Q: How does an antibody grip a site where acidic side chains, which need polar partners, lie among prolines and aromatic rings, which suit nonpolar ones? The target is a 4-oxalocrotonate tautomerase-like domain-containing protein from Psittacicella.

Target sequence: MPHITIKAFPRNLSAEQLAKLEEAVTQVIKEQLNATDQSISIDYVEYDPATWQEEVVAVEIKPRLDKLLRKPGYEV

Starting antibody Fv: VH: QVQLQESGPGLVAPSQSLSITCTVSGFSLTSYPVNWVRQPPGKGLEWLGMIGAKGSTFYNSALKSRLSISKDNSKSQVFLKMNSLHTDDTARYYCARHSRKGLDYWGQGTTVTVSS VL: DIVLTQSPASLSASVGETVTITCRASGNIEGLLAWYQQKQGKSPQLLVYYNSNLGDGVPSRFSGSGSGTQYSLKINSLQPDDFGSYYCQHVYPGIFTFGGGTKLEIK

Predicted structure:
């Protein structure tokens, strides 16, 4: 059962843009992980840049830096 | 009622250190980052640095070697220290709260003059 | 680091006019931009956050727009209270750079 969390800076996405994002991510996960629609859950969480280091980087990026599928291109 | 108030020395000699205190009320320093911003006379705003809700500090790269930001959550105070002052450091110094809506509350600022 | 260039540096306008102030970033800032107003002798006040969201109590005649490297603040139907300085700011983790400012004067 895949669960995907997208953590991003605010970008004023409309409901239509969010629906397009959800649909695109769902399709990729179905194809690559052989998942069903009902097994997939997706969360989209916005973080202010002022809190990014303390709430995201320190919590889940820096402690696992050598395990990430894709390392950040910015300094952590 | 959210409020911030800066208190500083007014006049300081070159090569000395500057210390400014920002006293806040109406919110907790454990919930909101606080920024320091300065404005030289007749000039624009310059971001100096920030202290996060959890105490992480961030500085303007051009000034980082001379700046120190700290806070005392229990006293609702944020502190700015700047070493090795130059006359170019003459400015009005502000503290401001950072929310999801940006720098939504500012202090009135305190003027610091660096002069022999 | 991202550099913000505001233009014009100053402009004169009459009450009732519509003006546009621009902020150019040296690289894509993905809409992570705020606008502030500073009246003479006063502290800055937030106008716009994340490109196009109005701050609390900001009149709807103010609007922010743009994308990538090009951003604008538009002020419709200028009021006497709108004269002062305007600053854009890039909002990025650990770096909150201001533009150089635009002074809006009464004609």
């Amino acid at each position: 059962m895949p669960h995907i969390t997208i953590k991003a800076f605010p970008r004023n996405l409309s409901a239509e843009q969010l629906a397009k994002l959800e649909e695109a991510v769902t399709q990729v996960i179905k194809e690559q992980l052989n998942a069903t629609d009902q097994s997939i859950s997706i969360d989209y969480v916005e973080y202010d840049p002022a809190t990014w280091q303390e709430e995201v980087v320190a919590v889940e990026i820096k402690p696992r830096l050598d395990k990430l599928l894709r390392k950040p291109g910015y300094e952590v | 009622q959210v409020q911030l108030q800066e208190s500083g020395p007014g006049l300081v000699a070159p090569s000395q250190s500057l210390s400014i205190t920002c006293t806040v009320s109406g919110f907790s320093l454990t919930s909101y980052p606080v920024n320091w911003v300065r404005q030289p006379p007749g000039k624009g705003l310059e971001w100096l640095g920030m202290i996060g809700a959890k105490g992480s500090t961030f500085y303007n790269s051009a000034l980082k070697s001379r700046l120190s930001i700290s806070k005392d959550n229990s006293k609702s105070q944020v502190f700015l220290k700047m070493n090795s002052l130059h006359t170019d450091d003459t400015a009005r110094y502000y503290c401001a709260r950072h929310s999801r809506k940006g720098l939504d509350y500012w202090g009135q600022g305190t003027t610091v003059t660096v002069s022999s | 680091d991202i550099v913000l260039t505001q233009s014009p540096a100053s402009l004169s306008a009459s009450v009732g006019e519509t003006v546009t102030i621009t902020c150019r970033a040296s690289g894509n800032i993905e809409g992570l931009l705020a606008w502030y107003q500073q009246k003479q002798g006063k502290s800055p006040q937030l106008l716009v956050y994340y490109n196009s969201n109005l701050g609390d109590g900001v009149p709807s005649r103010f609007s922010g727009s743009g994308s990538g490297t090009q951003y604008s603040l538009k002020i419709n139907s200028l009021q006497p209270d709108d004269f002062g300085s305007y600053y854009c700011q890039h909002v990025y983790p650990g770096i909150f750079t201001f533009g150089g400012g635009t002074k809006l004067e009464i004609k």

A: Each swap's outcome, like every structure here, reflects a computed view of the interface rather than a laboratory measurement. HC and LC mark the binder's heavy and light chains, and numbering runs sequentially along each chain shown.

Q: What comes of glycine in place of HC Arg100, together with glutamate in place of LC Ile29?

A: The pair is predicted to stabilize the complex. In CDR-H3, the arginine forms a salt bridge with target Glu46 and a backbone hydrogen bond to target Asp48, whereas glycine only grazes Asp48. Neither residue at LC position 29 makes a lasting target contact. Nearby, LC Leu32 shifts from target Phe9 to Pro10, and LC Tyr50 shifts from target Pro49 to Asp48, losing its backbone bond to target Asn12. Glycine may let the interface resettle, but neither swap can take sole credit. Both enter the working design.

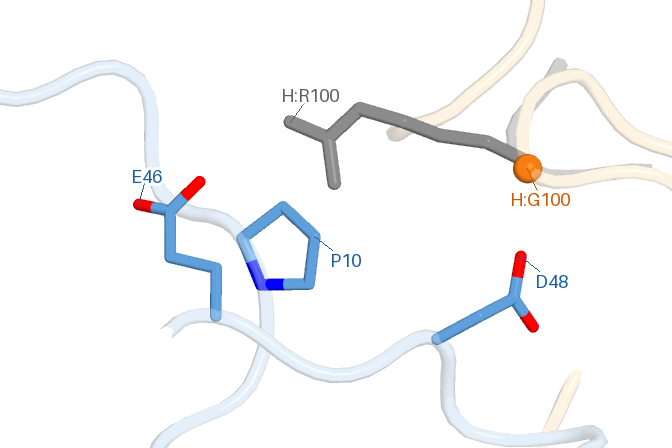
Glycine in place of HC Arg100, with the old side chain gray, the new residue orange, and target Pro10, Glu46 and Asp48 blue. The close-ups each come from a single predicted structure, whose polar contacts are dashed; the discussion ignores those that don't recur across predictions.

Q: And leucine in place of LC Pro93, in CDR-L3?

A: This swap is predicted to be advantageous, and it is kept. Proline rests against target Phe9, Pro49 and Trp52. Leucine lies against target Trp52 and Tyr74 and forms a backbone-to-backbone hydrogen bond with Pro49. LC Glu30 and Tyr92 gain contact with target Phe9, and LC Val91 with target Ala50, although LC Asn53 loses its bond to target Asn12. Leucine plausibly helps by offering both nonpolar reach and the backbone NH that proline lacks.

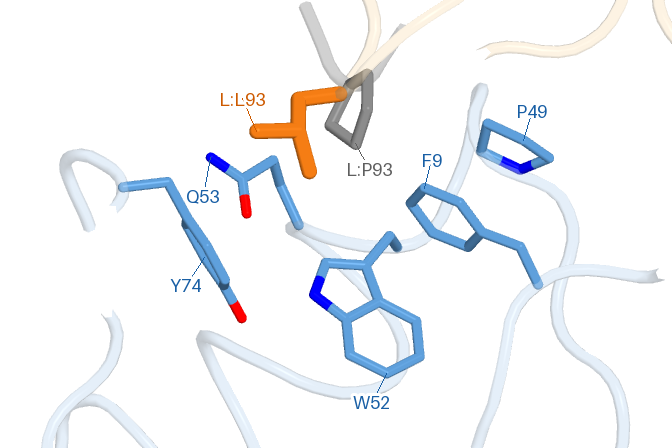
Leucine in place of LC Pro93, with target Phe9, Pro49, Trp52, Gln53 and Tyr74.

Q: What about arginine in place of HC Gly55, in CDR-H2?

A: It is predicted to be tolerated, without benefit, so glycine stays. Both residues bond to target Glu54 through their backbone, and the added positive charge finds no salt bridge.

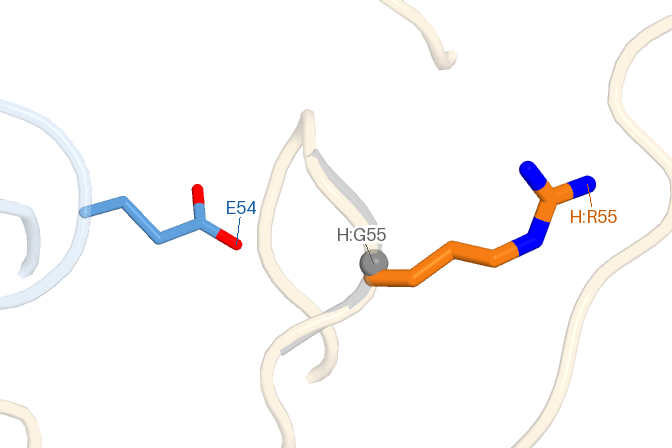
Arginine in place of HC Gly55, with target Glu54.

Q: How does tryptophan fare in place of LC Tyr50, in CDR-L2?

A: Predicted stability is about the same, and tyrosine remains. Either ring contacts target Pro10 and hydrogen-bonds to target Asp48. Tryptophan gains a backbone bond to target Asn12 but stops packing against Asp48. HC His98 also loses its bond to that aspartate, and HC Pro33 its contact with target Thr51. The gains and losses may cancel.

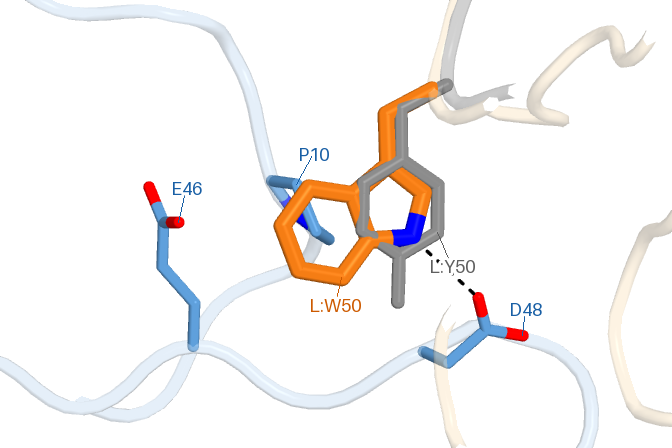
Tryptophan in place of LC Tyr50, with target Pro10, Glu46 and Asp48.

Q: What does leucine do in place of HC Ser56?

A: The swap is predicted to be neutral and is not adopted. The serine hydroxyl's hydrogen bond to target Glu54 disappears, while the backbone bond and packing persist. That suggests the hydroxyl is dispensable.

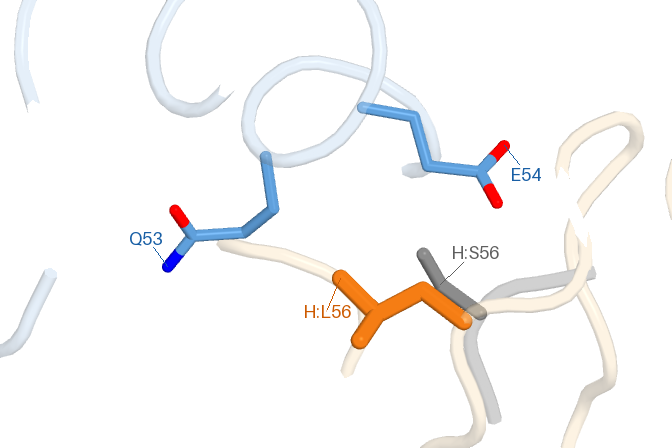
Leucine in place of HC Ser56, with target Gln53 and Glu54.

Q: And leucine in place of LC Asn53?

A: No appreciable change in stability is predicted, so asparagine stays. In the working design it only brushes target Asn12, and leucine makes no lasting contact, so there seems little to lose.

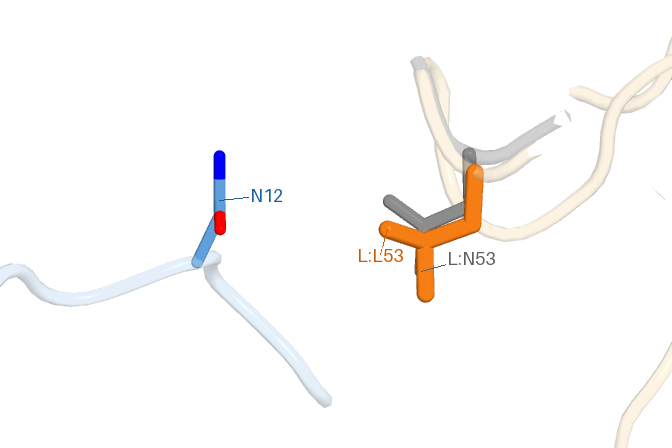
Leucine in place of LC Asn53, with target Asn12.

Q: The next step puts threonine in place of LC Glu30 and methionine in place of LC Leu32, both in CDR-L1. What follows?

A: Together they are predicted to destabilize the complex greatly, and both are dropped. Threonine keeps the contact with target Phe9 but cannot replace glutamate's salt bridge to target Arg11. Leucine touches target Pro10 and Pro49, methionine only Pro49. LC Tyr50 also loses its hydrogen bond and packing with target Asp48. Either swap could be responsible.

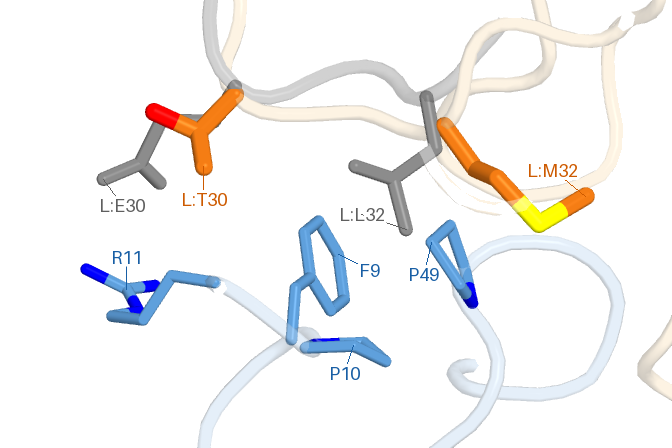
Methionine in place of LC Leu32 and threonine in place of LC Glu30, with target Phe9, Pro10, Arg11 and Pro49.

Q: What about alanine in place of both HC Gly52 and LC Leu32?

A: This step is predicted to be damaging and is set aside. HC Ala52 settles against target Glu54, which glycine hardly reaches, but the short LC Ala32 holds target Pro49 without Pro10. HC Pro33 loses target Thr51, and HC Lys54 loses its bond to the backbone of target Glu54. With losses on both chains, the cause remains open.

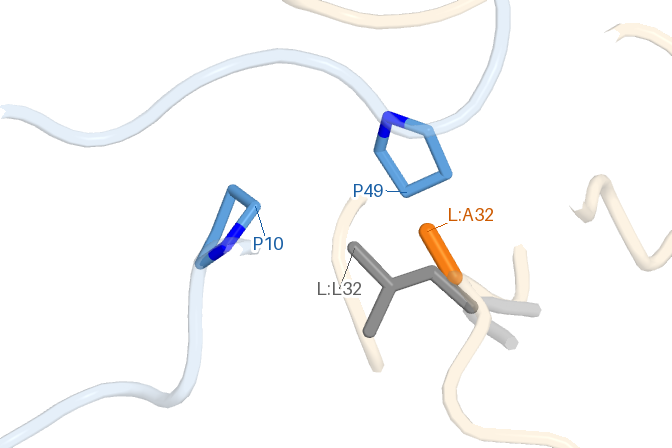
Alanine in place of LC Leu32, with target Pro10 and Pro49.

Q: And glutamine in place of HC Ser99, with tyrosine in place of LC Leu32?

A: Strong destabilization is predicted, so neither is kept. Glutamine, like serine, only skims target Asp48. Tyrosine retains both target prolines, adds Phe9 and hydrogen-bonds to the Pro10 backbone, while LC Ser52 loses its bond to target Asn12. These contacts do not explain so large a setback.

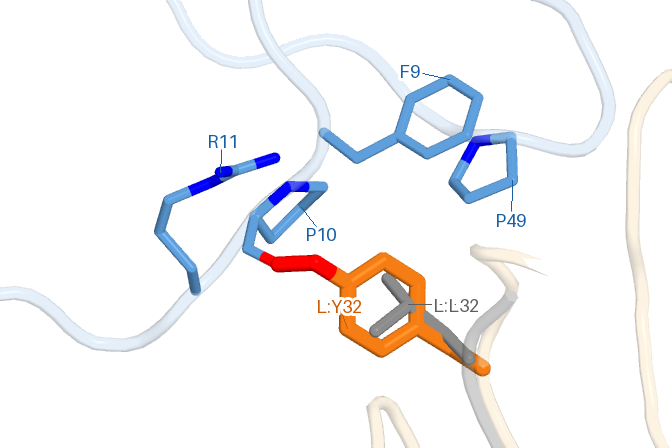
Tyrosine in place of LC Leu32, with target Phe9, Pro10, Arg11 and Pro49.

Q: What happens with proline in place of LC Leu32, on its own?

A: It is predicted to be highly damaging, and leucine stays. Proline touches target Pro49 but loses Pro10, and LC Tyr50 again gives up its bond and packing with target Asp48. Proline may also strain the loop. Since the tyrosine variant keeps Pro10 and still fares poorly, leucine's overall fit probably matters more than any one contact.

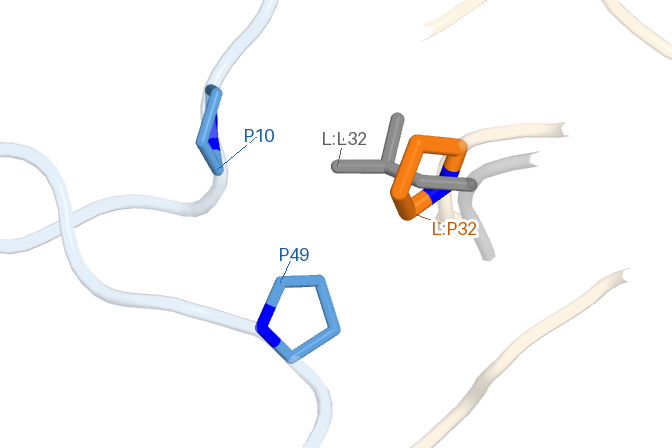
Proline in place of LC Leu32, with target Pro10 and Pro49.

Q: How about arginine in place of HC Leu103 and serine in place of HC Asp104?

A: These swaps are predicted to stabilize the complex, and both join the working design. Neither CDR-H3 position has a persistent target contact before or after, so contacts offer no explanation. A more positive binder may suit this acidic site, or the loop may be better supported, but both ideas are conjecture.

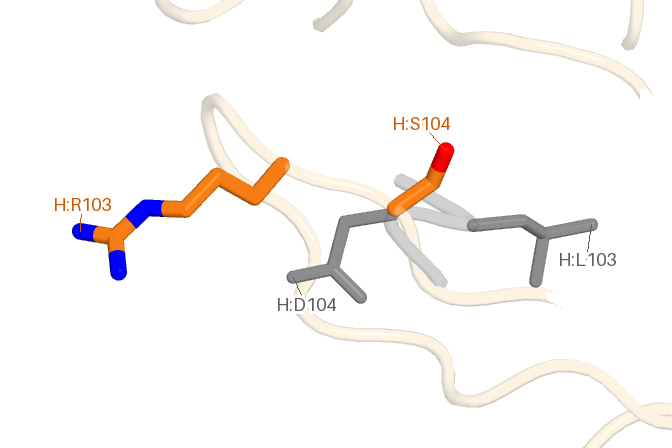
Arginine in place of HC Leu103 and serine in place of HC Asp104, with the old binder laid onto the new pose and no target residue close enough to draw.

Q: What comes of phenylalanine in place of both LC Leu32 and LC Gly94?

A: The combination is predicted to destabilize the complex severely and is discarded. LC Phe32 touches target Pro10 and Arg11 but no longer Pro49. LC Phe94 meets target Trp52 and Gln53 but loses glycine's backbone-to-backbone bond with Pro49. HC Pro33, LC Glu30 and LC Val91 lose their packing against target Thr51, Phe9 and Ala50, respectively. One or both rings may be too bulky for the loops to seat closely.

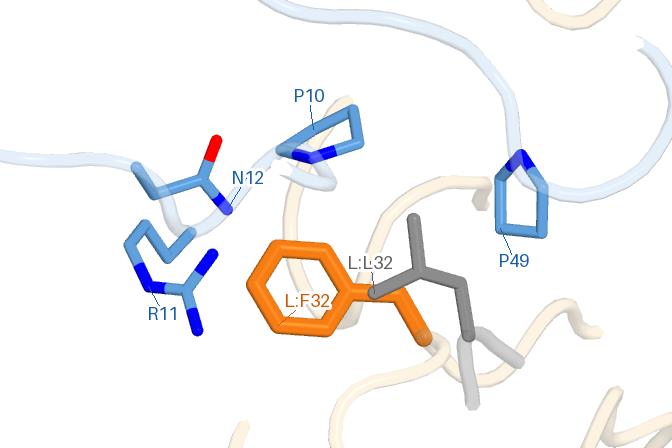
Phenylalanine in place of LC Leu32, with target Pro10, Arg11, Asn12 and Pro49.

Q: And histidine in place of HC Ala53, with glutamate in place of LC Phe96?

A: That pair is predicted to be damaging, and the working design stands. Histidine keeps the backbone bond to target Glu54, adds a side-chain bond to it, and touches target Thr51 and Glu55. LC Leu93 also gains target Gln53. However, glutamate scarcely reaches target Ala50, which phenylalanine covers. Putting a charge beside that methyl group may outweigh the gains, though the swaps are not separated.

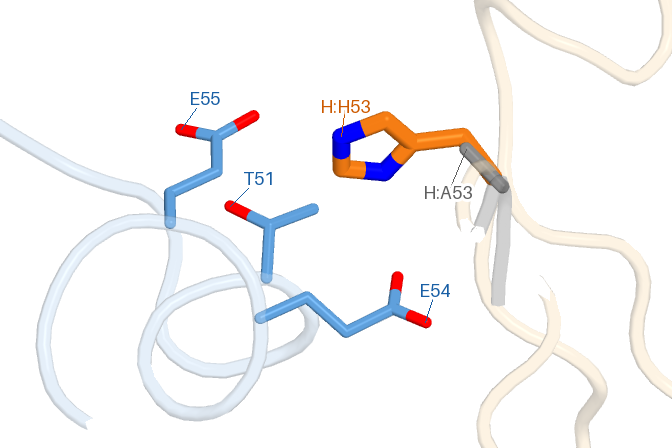
Histidine in place of HC Ala53, with target Thr51, Glu54 and Glu55.

Q: What about phenylalanine in place of LC Tyr50 and histidine in place of LC Phe96?

A: They are predicted to destabilize the complex, so neither carries forward. LC Phe50 still lies against target Pro10 and Asp48 but has no hydroxyl to bond with the aspartate. The backbone bond to target Asn12, which tyrosine has regained by this stage, also goes. Histidine, like glutamate before it, makes only faint contact with target Ala50. Both the polar and the nonpolar losses could contribute.

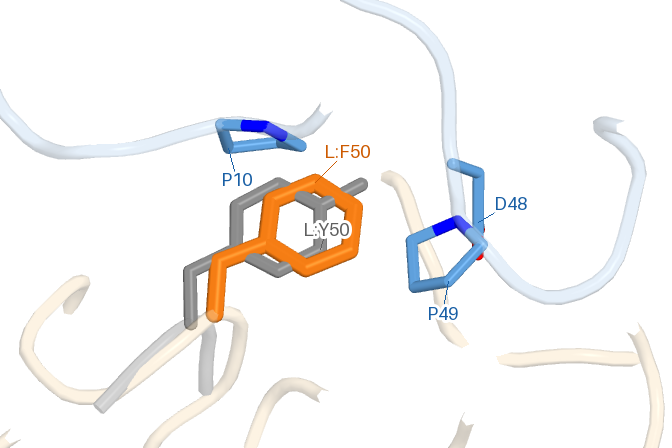
Phenylalanine in place of LC Tyr50, with target Pro10, Asp48 and Pro49.

Q: And arginine in place of HC Lys54, with proline in place of LC Leu32?

A: This step is predicted to be very damaging and is not retained. Arginine reproduces lysine's contacts with target Glu54, while proline again loses target Pro10. LC Leu93 gains target Gln53 but loses its backbone bond with target Pro49. Proline is the likelier cause, given its earlier effect alone.

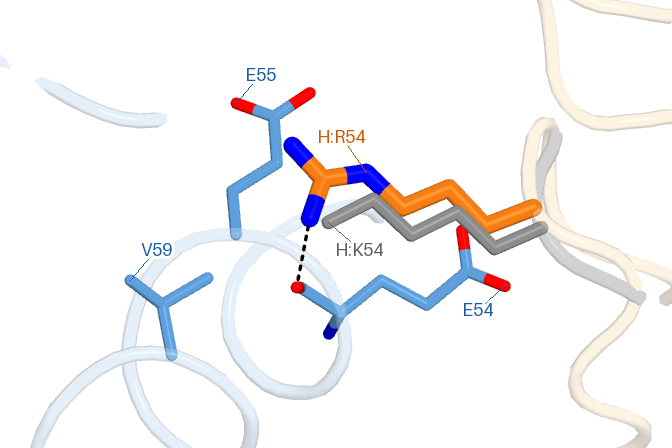
Arginine in place of HC Lys54, with target Glu54, Glu55 and Val59.

Q: Which design comes out best overall?

A: It carries HC Gly100, Arg103 and Ser104 with LC Glu29 and Leu93. Its complex is predicted to be far more stable than the starting one, and its interface is modelled with confidence.

Final sequence: VH: QVQLQESGPGLVAPSQSLSITCTVSGFSLTSYPVNWVRQPPGKGLEWLGMIGAKGSTFYNSALKSRLSISKDNSKSQVFLKMNSLHTDDTARYYCARHSGKGRSYWGQGTTVTVSS VL: DIVLTQSPASLSASVGETVTITCRASGNEEGLLAWYQQKQGKSPQLLVYYNSNLGDGVPSRFSGSGSGTQYSLKINSLQPDDFGSYYCQHVYLGIFTFGGGTKLEIK

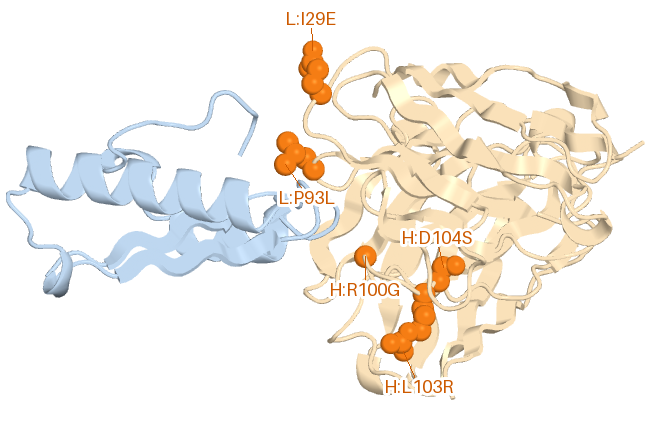
The whole final complex, with the target pale blue, the binder pale orange and side chains that differ from the start as orange spheres.

Q: What does this target want from a binder?

A: The predictions favor closely fitted nonpolar side chains: leucine at LC 32 against target Pro10 and Pro49, leucine at LC 93 against target Trp52 and Tyr74, and probably phenylalanine at LC 96 over target Ala50. Paired swaps suggest, less firmly, a hydrogen-bonding aromatic at LC 50 for target Asp48, glutamate at LC 30 for target Arg11, and glycine at LC 94 beside target Pro49.

HC 53 to 56 hold target Glu54 largely through backbone bonds, and positions 55 and 56 each accept a different side chain. Glycine at HC 100 and the more positive pair at HC 103 and 104 are favored in the combinations tried. The predictions argue against proline at LC 32 and, more tentatively, against other replacements there, bulk at LC 94 and polar residues at LC 96, even when the design gains contacts elsewhere.